Client: What is the target, and where does the binder sit?

Consultant: It is the tRNA-splicing endonuclease EndA from Methanosarcina mazei. The site is a largely helical surface, with a hydrophobic patch ringed by charged side chains. All structures and binding outcomes here are computed predictions, not measurements.

Client: The target sequence is: MNLLKTQLKGDRVLAGKEAVAELYKTGYFGRPKDDGLELSLVEAAYLQSRGKLDIELEGKLLGFRAFFEQASLRQQNFELKYIVYKDLKERGYYVQPSAADFRVYPRGSHPGKSAAKIFVHVLSERQPLSVKLLQESVASAENVHKQFILAVVDEESDLTFYEIKSASPKGEMPEPFPAVKADATFLEDRVIAWDAEASGALYSRGFYGKMLDPERLQLSLVESLYLFSRGVIVVRDRKGKIFSFDEFVEKASEIEGSFLRKYSAYKALRDSGHVVKTGFKFGTHFRVYRKVESIEKIPHSEYLVNVIPEDYEFRLPVMSGAVRLANSVRKRMLFAVEKGEEVEYLDIGRVKM

The starting minibinder, 81 residues long, is: SPEVQQEIQKLAKEIQDLAKRAQEMGDPRAARLVQFLARAIKLFLERLEQTGDELLLELAKRFIERLEERVEKLEQRAQEG

A model of the two together, with the target as the first chain:
Amino acid sequence: MNLLKTQLKGDRVLAGKEAVAELYKTGYFGRPKDDGLELSLVEAAYLQSRGKLDIELEGKLLGFRAFFEQASLRQQNFELKYIVYKDLKERGYYVQPSAADFRVYPRGSHPGKSAAKIFVHVLSERQPLSVKLLQESVASAENVHKQFILAVVDEESDLTFYEIKSASPKGEMPEPFPAVKADATFLEDRVIAWDAEASGALYSRGFYGKMLDPERLQLSLVESLYLFSRGVIVVRDRKGKIFSFDEFVEKASEIEGSFLRKYSAYKALRDSGHVVKTGFKFGTHFRVYRKVESIEKIPHSEYLVNVIPEDYEFRLPVMSGAVRLANSVRKRMLFAVEKGEEVEYLDIGRVKM
Amino acid sequence: SPEVQQEIQKLAKEIQDLAKRAQEMGDPRAARLVQFLARAIKLFLERLEQTGDELLLELAKRFIERLEERVEKLEQRAQEG
């Protein structure tokens, strides 16, 4: 059988009825139509590169270069989508191009056997990624019980795949705070609780702060506001005057950039039963423990958490670095998205296809 | 105590009214800060209901006065244009 003749028209490649038997029924390429087979541009480029068809535009035969250049003009990010399509096909996946990027069947499945269960979105490492659009895409996939994967193409055309999921982390710590009330003083950039008994209870039972000595507890600013807002501590300035909450927030915000956003995530994580400590040594806002039973046997923390605004745009190299670091220390990487009074979480992890 | 419970309910109502007033001023950033502070004071009042601690009651009243001052400044700015 000679090569199938096809026509480039708009953002599609049209083939005759014989292509249904040769391409669709054997490999599930394209979409059958009344008069033949309709191929996407990435499918047509792939099949052309394998010598399966010829492509004409207005009666002129296009070689691979000429077609590739036409496809690039007709479809945004065509080059990136072709790289990803070709890679997934070479790994043995059945792949359906769509108005979104790709619907992908799990290994061992195809369109005649089951529904596609994977959505793949394609980006260059240089392109920004809106958190708002990402959350919408993840929610859309999860609403129909599908996995969401981001395929990132680097400058050398190597691929990295990320699974992105919504998360609802839950801890196992009991809710009651230690039954204490401690005087504390805001000094420079931290808070010191002075009462030995209260400090010990907050440290050993609540896992707040760090003992400065056997009698005194040092608290971070987010820990301090959390305990102060619950009446567990009372925070004074150097002259002994009790802070109001607005005075505390003003002073803390002068010291810590994005203090209220960081605090919103701190509060949400503590309220859901976690122990929350600084993630500084991991380059993150927090490291988070699902349960801590004893100060003498502190387990490995479960999560690293960075807090971001709802209008955040990921820079993909920065996101990749955070995810890689979390994986290297066997932790999950969560991005806490502040949305008004609530926090929503994205769990981002590297996956192998 | 019935007297303390009645006062706590009065204070909770004042906080809600202040948050509503701030939201009506058309300054979304200022309104979010007022709502944050209002929620923090509300949590403080919840601890008061559990303990009956008079210090917490006096602190809550002080914090509400500060919140009201902030809302009044927002209202003054909105009237001036």

How do they meet?

Consultant: Binder helices 2 and 3 lay F36, L37, A40, I41, F44 and F63 over the patch around target F245, while binder R66 and R70 pair with nearby acidic residues. Throughout, three-digit positions are the target's and lower ones are the binder's.

Client: What happens with R39M and L43E in helix 2, plus L55F in helix 3?

Consultant: This design is far superior by the score and becomes the best design so far. L43 only grazes the target, whereas E43 forms salt bridges with R230 and K267, despite lying near acidic D271. F55 keeps leucine's contact with K181 and adds I242, while M39 gives up a salt bridge to E341. Charge pairing plausibly helps, but this design cannot separate the three substitutions.

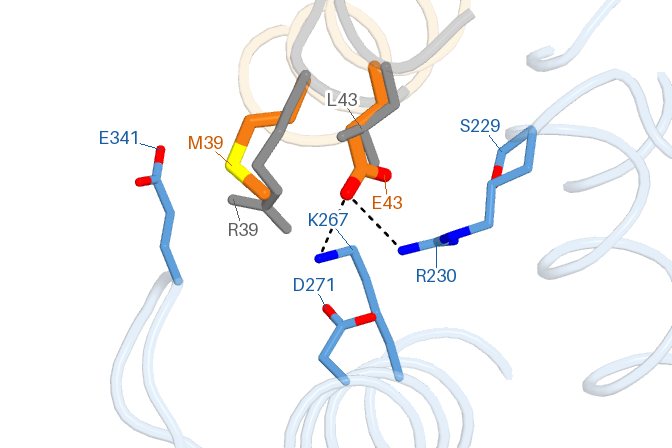
L43E and R39M are shown with old side chains in gray, new ones in orange, and target S229, R230, K267, D271 and E341 in blue. In every panel, a dashed line is a polar contact in that particular model; only those that persist from model to model count as bonds in the text.

Client: And reversing one of them, with M39R?

Consultant: The score is essentially unchanged, so M39 stays. Arginine regains the E341 salt bridge but sits near positive K267, and those effects may cancel. The earlier gain therefore probably comes from L43E, L55F or both.

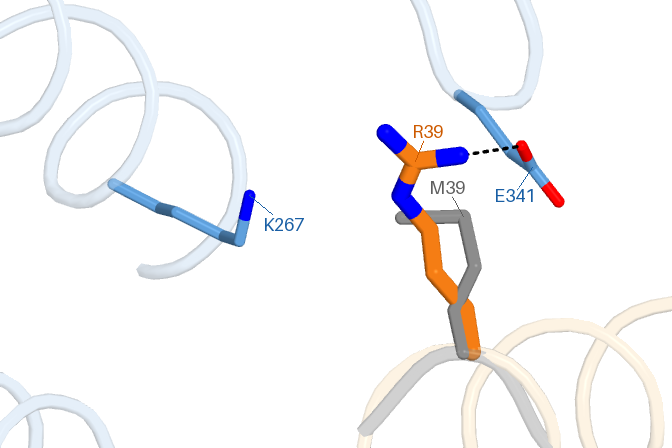
M39R is shown with target K267 and E341.

Client: What about R77Q and Q79E, near the end of helix 3?

Consultant: They are computed to be neutral and are dropped. Neither position has lasting contact with the target, before or after.

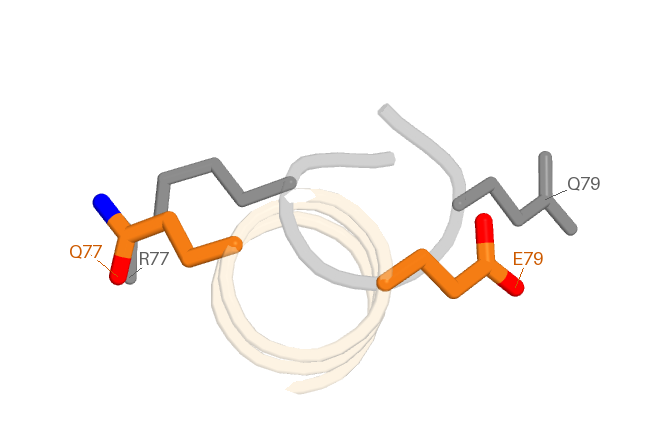
R77Q and Q79E are shown, with no target residue close enough to draw.

Client: How does R70A in helix 3 fare?

Consultant: It comes out about level, and R70 remains. Alanine removes the salt bridge to target D246, which suggests that this pairing is dispensable.

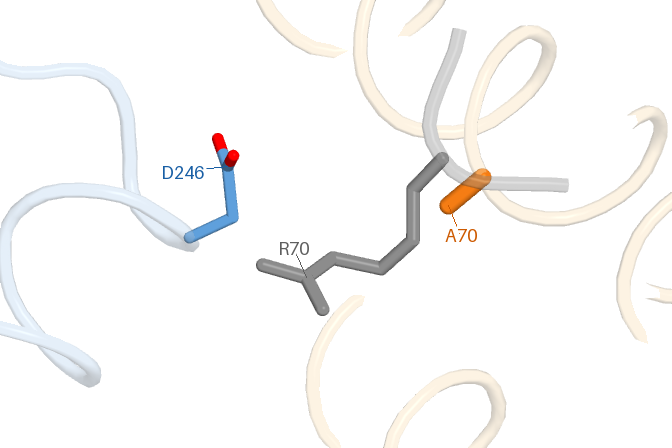
R70A is shown with target D246.

Client: And Q35R in helix 2?

Consultant: The score hardly moves, so Q35 stays. Glutamine only brushes target E341, while arginine forms a salt bridge with it. Surface charge pairs compete with water, which may explain why this one adds little.

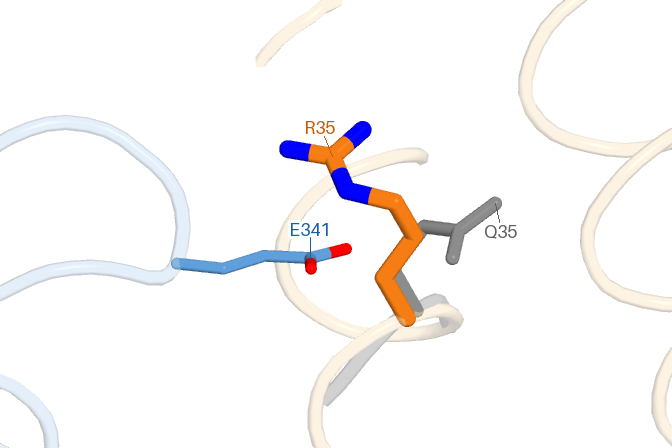
Q35R is shown beside target E341.

Client: What of A40I and E49L in helix 2, with R62Q in helix 3?

Consultant: The combination is computed to be favorable, and all three carry forward. A40 touches target F245, and the larger isoleucine reaches L225 as well, plausibly filling the hydrophobic patch more fully. Position 49 makes no persistent contact either way, and Q62 loses arginine's hydrogen bond to the I242 backbone. I40 is a tempting explanation, but its contribution is not isolated.

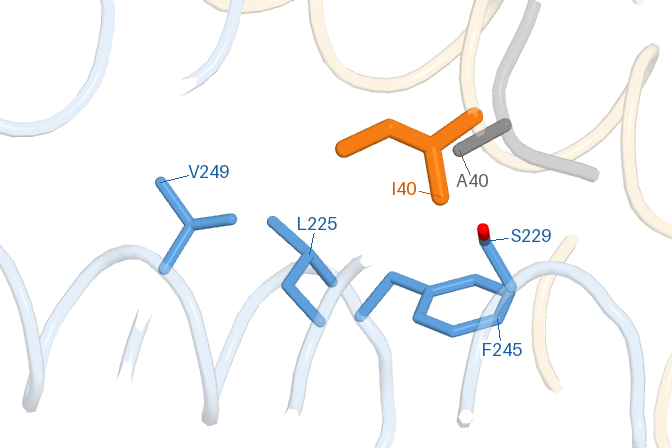
A40I is shown among target L225, S229, F245 and V249.

Client: What does E65K in helix 3 do?

Consultant: It is neutral by the score and is not kept. Neither side chain engages the target, so the charge reversal probably goes unfelt.

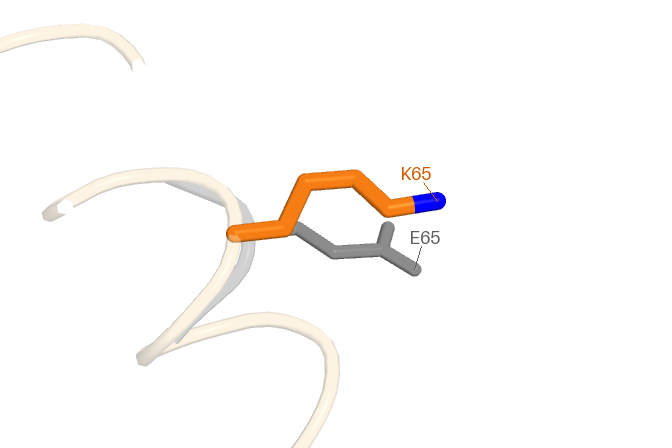
E65K is shown, with no target residue in drawing range.

Client: And L37V in helix 2?

Consultant: That design is slightly superior by the score and becomes the best design so far. Valine meets the same target residues as leucine: F245, D246 and V249. Elsewhere, F63 gains contact with I242, while F36 loses L225 and F44 loses a backbone hydrogen bond to S229. The smaller side chain may let the helix settle differently, but the contacts do not clearly explain the gain.

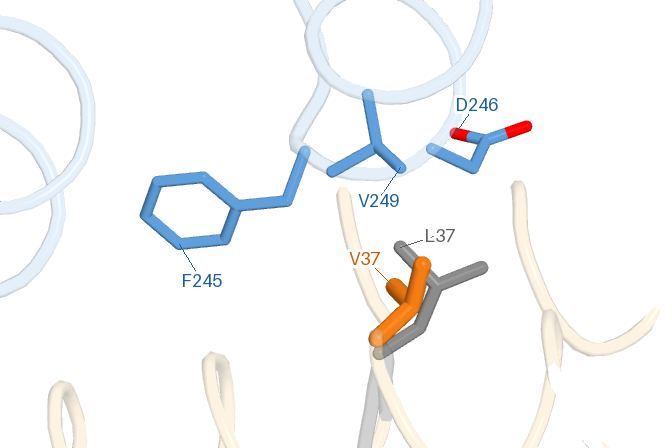
L37V is shown against target F245, D246 and V249.

Client: How about V4I in helix 1 with L33I in helix 2?

Consultant: The pair makes no appreciable difference, and neither is retained. Position 4 stays off the interface, and position 33 merely trades a glancing touch on target V249 for one on L260.

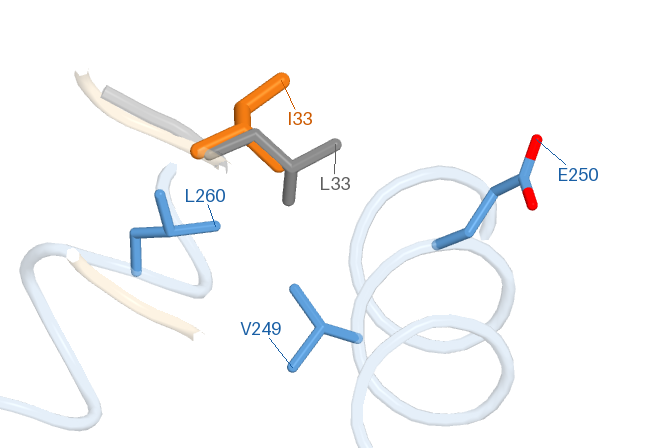
L33I is shown with target V249, E250 and L260.

Client: What comes of E72K in helix 3?

Consultant: It is computed to be neutral, so E72 stays. Neither glutamate nor lysine holds a contact with the target here.

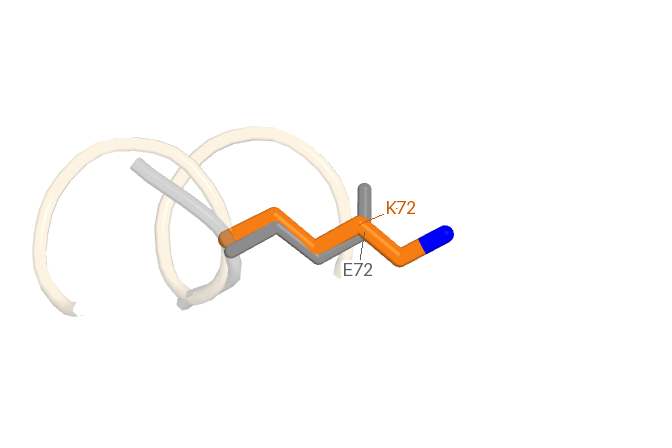
E72K is shown, with no target residue near enough to include.

Client: And E72K together with Q16E in helix 1?

Consultant: This roughly ties with the best design so far and is set aside. Both positions lack a regular partner on the target, whichever side chain they carry.

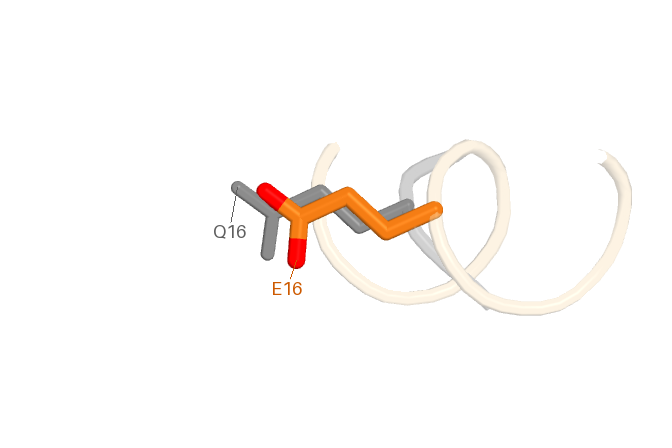
Q16E is shown, with no target residue close enough to appear.

Client: What about L33Y in helix 2?

Consultant: It is computed to be slightly favorable and is carried forward. Leucine only skims target V249, whereas tyrosine rests against it and hydrogen-bonds to D246, including its backbone. Since isoleucine brings no gain here, tyrosine's longer reach and hydroxyl group probably make the difference.

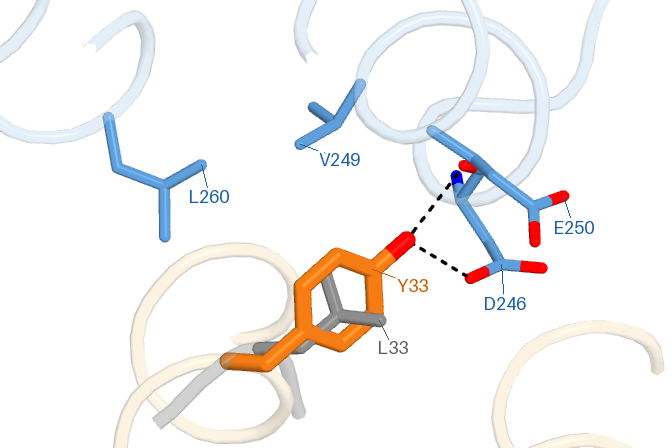
L33Y is shown with target D246, V249, E250 and L260.

Client: And L56Q in helix 3?

Consultant: The score stays about the same, and L56 is retained. Glutamine exchanges leucine's contact with target K181 for a hydrogen bond to the G231 backbone, apparently an even trade.

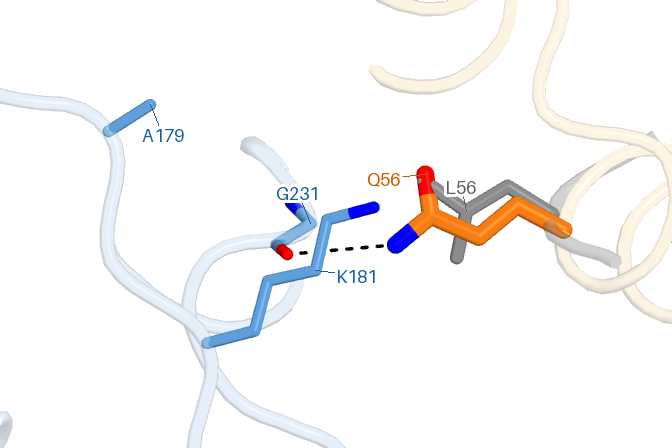
L56Q is shown near target A179, K181 and G231.

Client: How do R32K and F44N, both in helix 2, turn out?

Consultant: This design is far inferior by the score, and both substitutions are discarded. K32 keeps arginine's salt bridge to target E338 but loses its contact with L260. F44 lies against S229 and F245, with its backbone hydrogen bond to S229 present again. N44 still touches F245 and bonds to the S229 backbone, but no longer nestles against that residue. Replacing a large aromatic ring with a small polar group plausibly leaves the patch poorly covered, though R32K may share the blame.

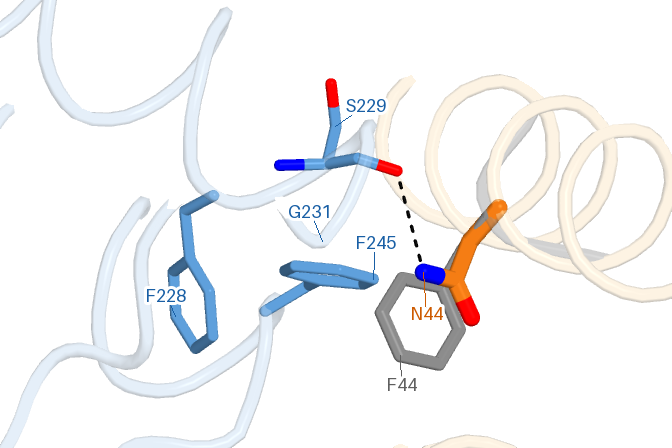
F44N is shown with target F228, S229, G231 and F245.

Client: Which design is best overall?

Consultant: The one carrying L33Y, L37V, R39M, A40I, L43E, E49L, L55F and R62Q. It is far superior to the start by the score, and its interface is predicted with confidence. Its sequence is: SPEVQQEIQKLAKEIQDLAKRAQEMGDPRAARYVQFVAMIIKEFLERLLQTGDEFLLELAKQFIERLEERVEKLEQRAQEG

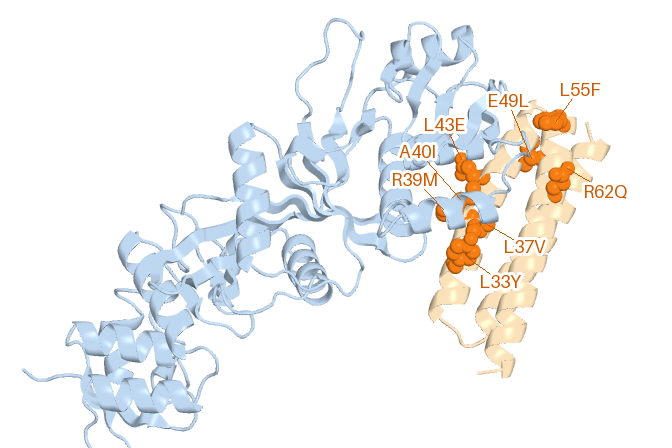
The final complex is shown with the target in pale blue, the binder in pale orange, and side chains that differ from the start as orange spheres.

Client: So what does this target want from a binder?

Consultant: The predictions favor a hydrophobic face over target L225, F228, F245, V249 and L260, with aromatic residues at binder positions 36, 44 and 63 and branched aliphatic ones at 37 and 40. Valine at 37 and a hydrogen-bonding tyrosine at 33 each help slightly. The favored designs also carry glutamate at 43, facing R230 and K267, and phenylalanine at 55, beside K181, although these, like I40, are supported only as parts of combinations.

The predictions argue against shortening R32 while making position 44 small and polar. They show little to gain from salt bridges to E341, or from charge changes at positions that do not touch the target.